Nanobody edits against an N-acetyltransferase domain-containing protein

The target was an N-acetyltransferase domain-containing protein: MITYEIARNYDIEKIIEVFESSGIIRPTKEKERIRSMFENANLIYFAYNNGELIGLARCVTDFSYCCYLSDLAVKKEYQKQGVGKKLIEKVREHIGEKVSLILLAANSAMNYYPKIDFEKADNAFIIKRKS

The starting nanobody, numbered sequentially rather than by an antibody scheme, was: EVQLVESGGGQVETGGSLRLSCQASGSLSSFFWMAWFRQRPGKEREFVATIVISGGRTTYGSSVKGRFTISRDNAKSTVYLQMNSLKPEDTAVYYCYAQGRGYVSWGQGTQVTVSS

Predicted complex (target, then binder):
Amino acid sequence: MITYEIARNYDIEKIIEVFESSGIIRPTKEKERIRSMFENANLIYFAYNNGELIGLARCVTDFSYCCYLSDLAVKKEYQKQGVGKKLIEKVREHIGEKVSLILLAANSAMNYYPKIDFEKADNAFIIKRKS
Amino acid sequence: EVQLVESGGGQVETGGSLRLSCQASGSLSSFFWMAWFRQRPGKEREFVATIVISGGRTTYGSSVKGRFTISRDNAKSTVYLQMNSLKPEDTAVYYCYAQGRGYVSWGQGTQVTVSS
Repeated sequence: MITYEIARNYDIEKIIEVFESSGIIRPTKEKERIRSMFENANLIYFAYNNGELIGLARCVTDFSYCCYLSDLAVKKEYQKQGVGKKLIEKVREHIGEKVSLILLAANSAMNYYPKIDFEKADNAFIIKRKS
Repeated sequence: EVQLVESGGGQVETGGSLRLSCQASGSLSSFFWMAWFRQRPGKEREFVATIVISGGRTTYGSSVKGRFTISRDNAKSTVYLQMNSLKPEDTAVYYCYAQGRGYVSWGQGTQVTVSS
């Protein structure tokens, strides 16, 4: 049974397992950098299957205008089962209607987000991190 | 760390009101936001209301919007949940939650029972 919960603690080893299984590219070899990412985010939902961490949504938000969904990751064996959609639903309910939810999609997910109510933004610009 | 202690739960009839309190052992300014969650019998814990400590902006779950009000008193390091027009389906354990920098805190929960 899959449950969706506001974060209770940050088990960095299990978070790294989710990132690596999901195929999302994150700096999983830099454990302290992963820890810093989670410690400095302020809205995190986790998905569990019978106590096993299987998915996560990590956001940075002011709760007033914008919410950046930086990581949406689901372990490979649980993908395409609605876990990512449910995580996003939890985030959307929590931030309310007055806050934009913003993300950058991986190339492989460009067709996924429009199916769950995201509108493609033509006015986005990025200065990419170098590492 | 910072302790959270809920109070104000109890039994009340349908249509009644209760006010829950959540007292923090330290300043509320150490948190980004605080919230109430509840766990109804046989259900997973669900979002009820959030208050952002800086600026005081609030958000409510759809099942309680218009009936519940979250507020705070910084001087008393306390967050409140005013629950009006209570229904039997509001029967749950209510939990106070605080999101800090790199940590979270939960209270132990307080039981609210709404009788018909």

All structures and binding outcomes here were computed, and none came from an assay.

The first round tried F32L in the binder's CDR1. Relative to the starting design, which served as the parent sequence, predicted affinity was lowered. F32 had rested against target N42, whereas leucine only grazed it, suggesting that the smaller, nonaromatic side chain covered this spot less well. F32 was retained.

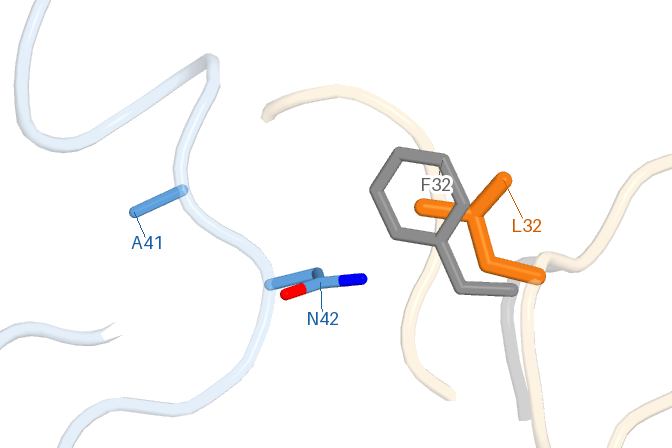
Binder edit F32L is shown beside target A41 and N42, with the old side chain in gray, the new one in orange and target residues in blue. Each close-up shows one of several predicted models, with close polar atoms joined by dashes; the text counts only contacts that most of the models share.

With R101W in place in CDR3, the target was predicted to be engaged worse than by the parent sequence. Arginine had lightly touched target E39 and N40, and tryptophan kept only a faint contact with E39. A bulky ring probably had little to offer this polar, acidic patch, and the edit was dropped.

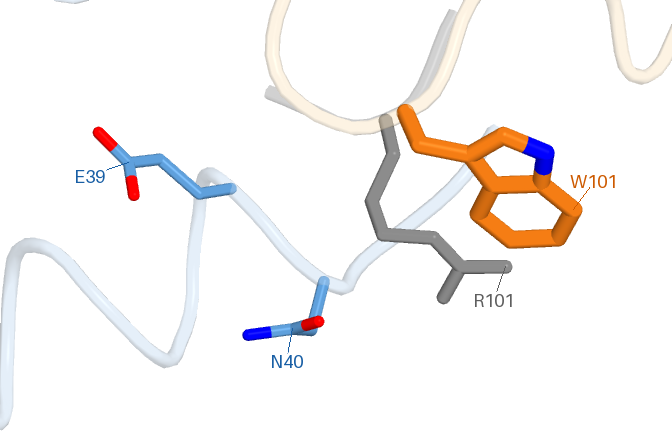
Binder edit R101W is shown with target E39 and N40.

For Y103N, also in CDR3, the computed verdict was that binding held steady. Tyrosine had only brushed target Y10, and asparagine made no lasting contact with the target. The ring therefore seemed to contribute little, and the parent sequence stayed as it was.

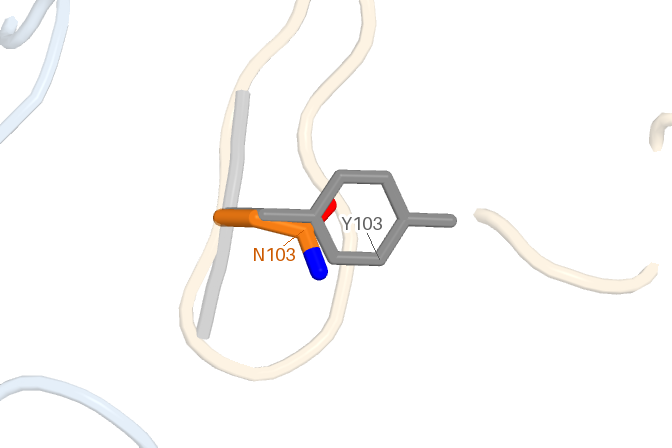
Binder edit Y103N is shown, with no target residue near enough to be drawn.

Predicted affinity following G102T in CDR3 turned out lower. Glycine had formed a backbone-to-backbone hydrogen bond with target E39, which threonine reduced to a glancing contact. Glycine can adopt backbone shapes that a branched residue disfavors, so threonine may have kept the loop from making that bond. G102 was retained.

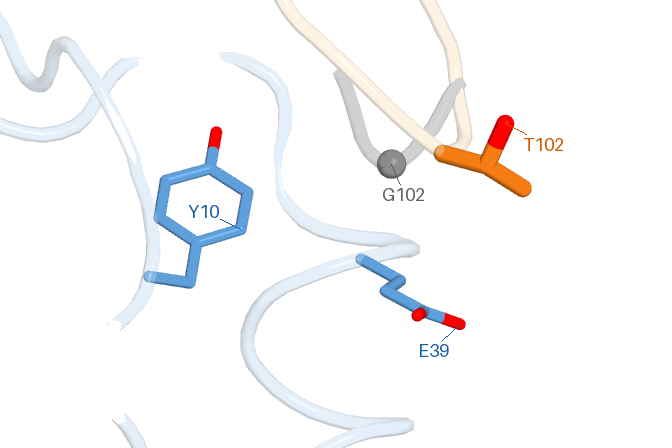
Binder edit G102T is shown with target Y10 and E39.

The next round tried R101Q in CDR3. Relative to the parent sequence, predicted affinity was neither raised nor lowered. Glutamine made a hydrogen bond to target N40 in place of arginine's light contacts with E39 and N40. A long, neutral, polar side chain appeared to be an adequate substitute, but it was not carried forward.

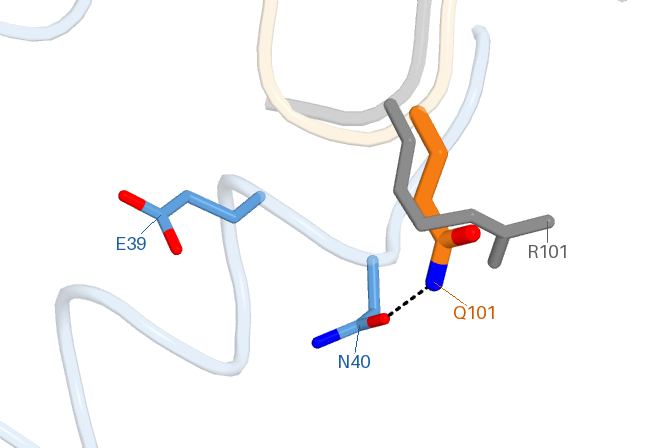
Binder edit R101Q is shown with target E39 and N40.

With T59Y in CDR2, the modelled binder engaged the target worse than the parent sequence did. Threonine had skimmed target E93, H94, I95 and G96. Tyrosine instead lay against target F63 and hydrogen-bonded to the backbone of F63 and S64, while binder F47 lost its packing against target E93. Fitting the larger ring may have disturbed the neighboring interface by more than the new bonds repaid. The edit was dropped.

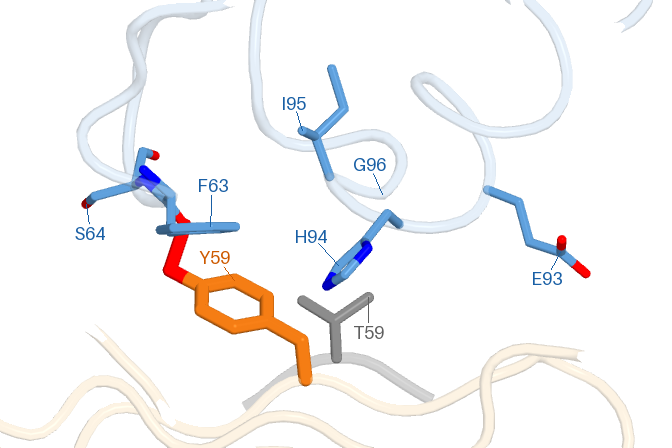
Binder edit T59Y is shown with target F63, S64 and E93 through G96.

The computed verdict on R101G in CDR3 was that binding worsened. Glycine stayed marginally in touch with target E39 but no longer reached N40. Tryptophan had also lost N40, whereas the tolerated glutamine had kept it, hinting that a polar side chain able to reach N40 was useful. R101 was retained.

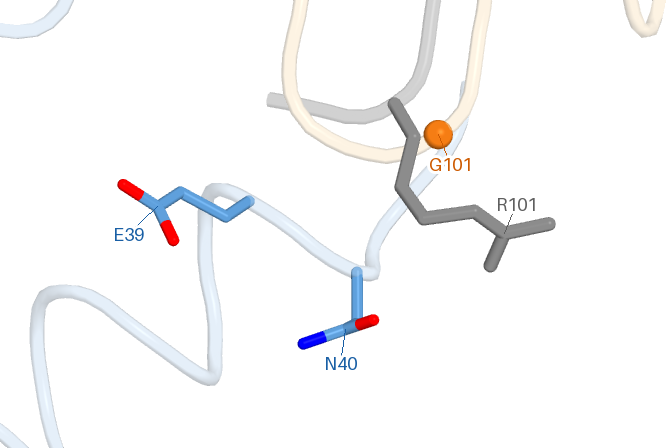
Binder edit R101G is shown with target E39 and N40.

Predicted affinity following F32W in CDR1 turned out higher. Phenylalanine had packed against target N42 alone, and tryptophan spread across both N40 and N42. Elsewhere, binder T59 gained a hydrogen bond to the backbone of target H94, and binder Q99 stopped packing against N42. The broader ring plausibly covered the flat asparagine amides better, consistent with the earlier loss from leucine. F32W became part of the parent sequence.

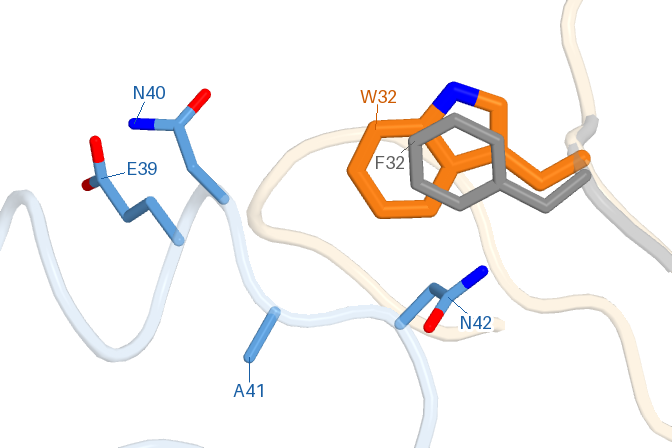
Binder edit F32W is shown with target E39, N40, A41 and N42.

The following round tried T50N in CDR2. Relative to the parent sequence, now carrying F32W, predicted affinity was raised. Threonine had hydrogen-bonded to target H94, and asparagine both bonded to it and packed against it. Binder R57 also gained a hydrogen bond to target S64. The slightly longer polar side chain may have fitted the histidine more closely. The parent sequence became F32W+T50N.

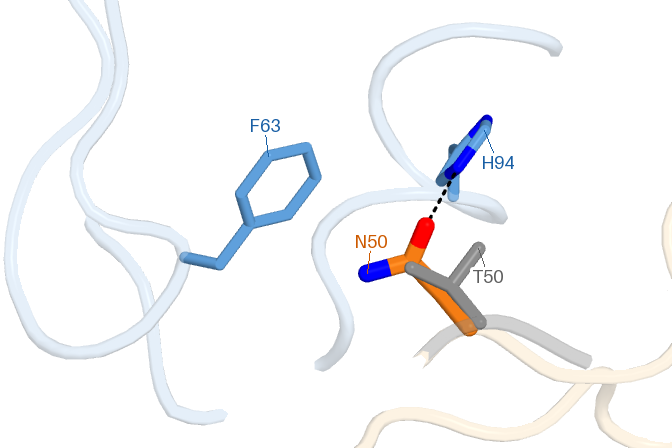
Binder edit T50N is shown with target F63 and H94.

With R101K in CDR3, the target was predicted to be engaged about as well as by the parent sequence. In that parent, R101 formed a salt bridge with target E39 and a hydrogen bond to N40, while lysine touched both only lightly. Those particular bonds thus seemed dispensable when a long, positively charged side chain remained. The edit was not adopted.

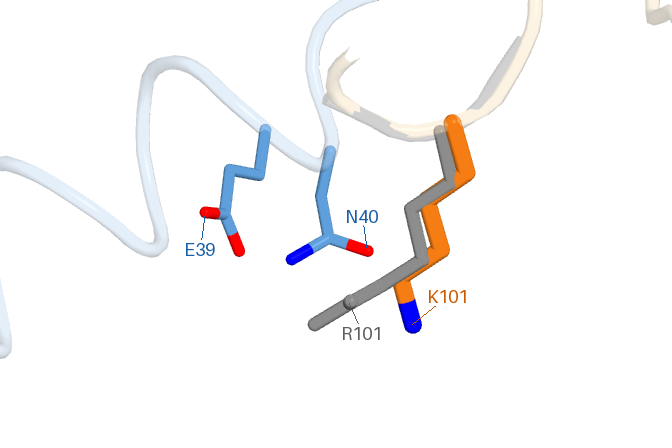
Binder edit R101K is shown with target E39 and N40.

For W33E in CDR1, the computed verdict was that binding worsened greatly. Tryptophan had nestled against target I6, F63 and H94 and hydrogen-bonded to the backbone of N42. Glutamate kept the F63 contact and bonded to H94, but gave up the rest. Binder W32 also lost its packing against target N40, and binder N50 lost both its bond and its packing with H94. New contacts from binder E44 to target Y4 and from binder Q99 to the N42 backbone did not compensate. The likely cause was the exchange of a large ring for a charge in a mostly nonpolar site. W33 was retained.

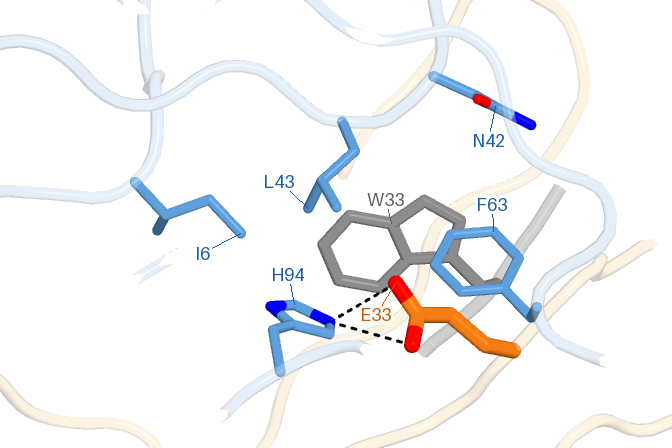
Binder edit W33E is shown with target I6, N42, L43, F63 and H94.

Predicted affinity following V104G in CDR3 turned out higher. Valine had leaned on target R8, whereas glycine formed a backbone-to-backbone hydrogen bond with it. Removing the side chain probably let the main chains meet, and the gain came despite the loss of the bond from binder R57 to target S64. The parent sequence became F32W+T50N+V104G.

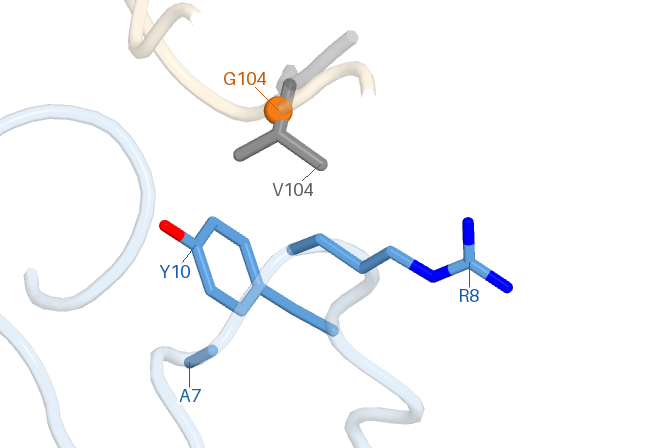
Binder edit V104G is shown with target A7, R8 and Y10.

Another round tried R101E in CDR3. Relative to the parent sequence, predicted affinity was sharply lowered. Arginine had packed against target E39, formed a salt bridge with it and hydrogen-bonded to N40. The variant could not be placed reliably on the target, so its contacts were unknown. Repulsion between the new glutamate and E39 was a reasonable inference, since the similarly sized but neutral glutamine had been tolerated in an earlier parent. The edit was dropped.

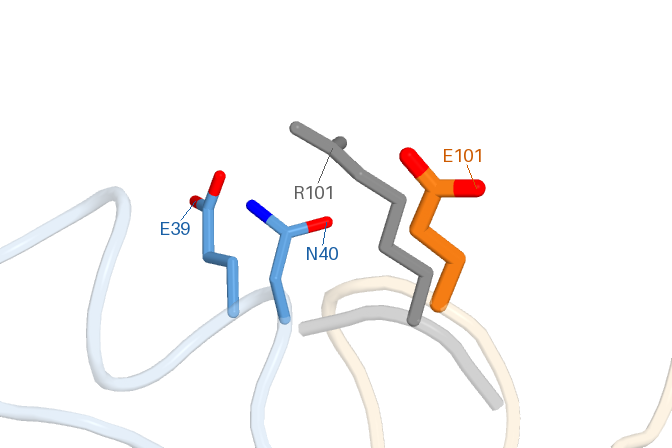
Binder edit R101E is shown laid onto the earlier design's pose, with target E39 and N40.

With Q99L in CDR3, the modelled binder engaged the target far worse than the parent sequence did. Glutamine had made only slight contacts with target I6, A7, Y10 and N42. Leucine packed against N42, and binder R57 regained its bond to target S64. However, binder E44 and T59 lost their hydrogen bonds to the backbones of target Y4 and H94, respectively, and binder N50 no longer packed against H94. The local contacts did not explain so large a drop, though the scattered losses suggested a shift in how the binder sat. Q99 was retained.

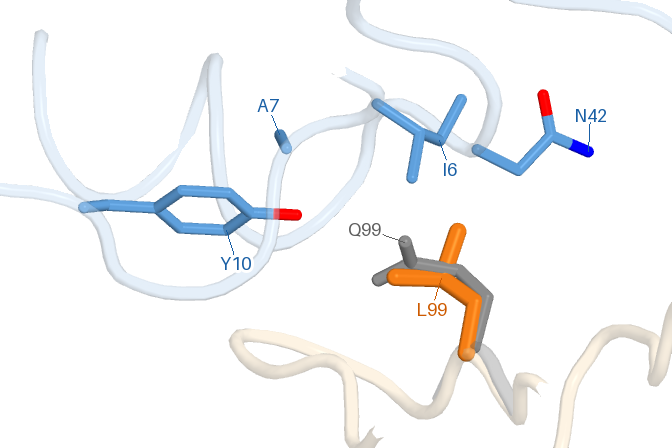
Binder edit Q99L is shown with target I6, A7, Y10 and N42.

The computed verdict on Y103Q in CDR3 was that binding held steady. Both tyrosine and glutamine merely grazed target R8 and Y10. As with asparagine earlier, the side chain here appeared to matter little, and the parent sequence was left alone.

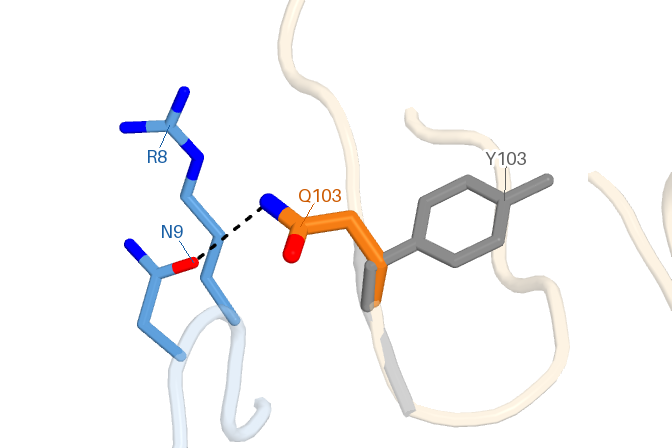
Binder edit Y103Q is shown with target R8 and N9.

Predicted affinity following W32Y in CDR1 turned out lower. Tryptophan had covered target N40 and N42, but tyrosine, like the original phenylalanine, packed only against N42. A single ring seemed too small to span both asparagines, even with an added hydroxyl. W32 was retained.

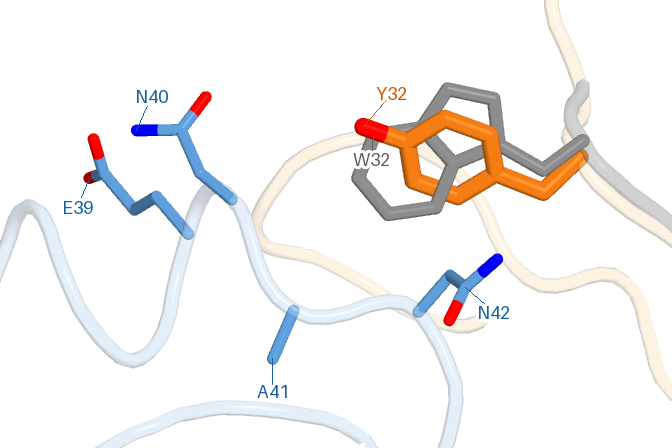
Binder edit W32Y is shown with target E39, N40, A41 and N42.

The best design overall was F32W+T50N+V104G. It was predicted to bind far better than the starting nanobody, and its interface was modelled with confidence.

Its sequence was: EVQLVESGGGQVETGGSLRLSCQASGSLSSFWWMAWFRQRPGKEREFVANIVISGGRTTYGSSVKGRFTISRDNAKSTVYLQMNSLKPEDTAVYYCYAQGRGYGSWGQGTQVTVSS

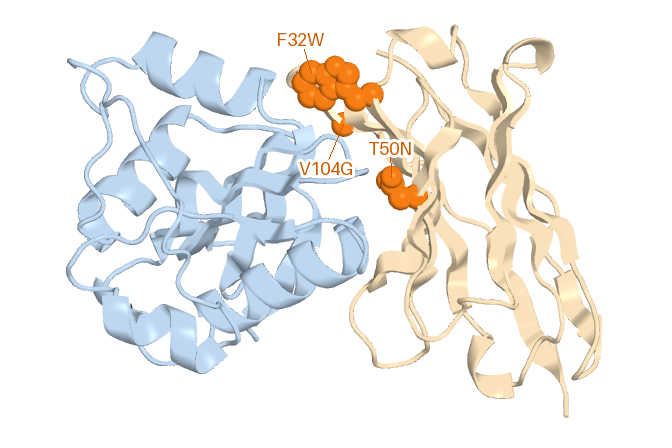
The whole final complex is shown with the target in pale blue, the binder in pale orange and the side chains changed by F32W+T50N+V104G as orange spheres.

Taken together, the predictions favored a binder with tryptophans at 32 and 33, the first spanning target N40 and N42 and the second lying against I6, F63 and H94. Binder F37, Y97 and W106 also packed against target I6, binder V52 against F63, and binder F47 against E93 and H94, while binder E44 formed a salt bridge with target K90. These supporting positions were never edited, so their preferences remained untested.

Around that core, the predictions favored asparagine at binder position 50 to meet target H94, and glycines at 102 and 104 for backbone bonds to target E39 and R8. Binder position 101 suited a long polar side chain, either positive or neutral, and 103 accepted tyrosine, asparagine or glutamine. The changes most strongly disfavored were glutamate at 33 or 101 and leucine in place of Q99. The predictions also argued against smaller side chains at 32, tyrosine in place of T59, tryptophan or glycine at 101, and the branched threonine at 102 or valine at 104.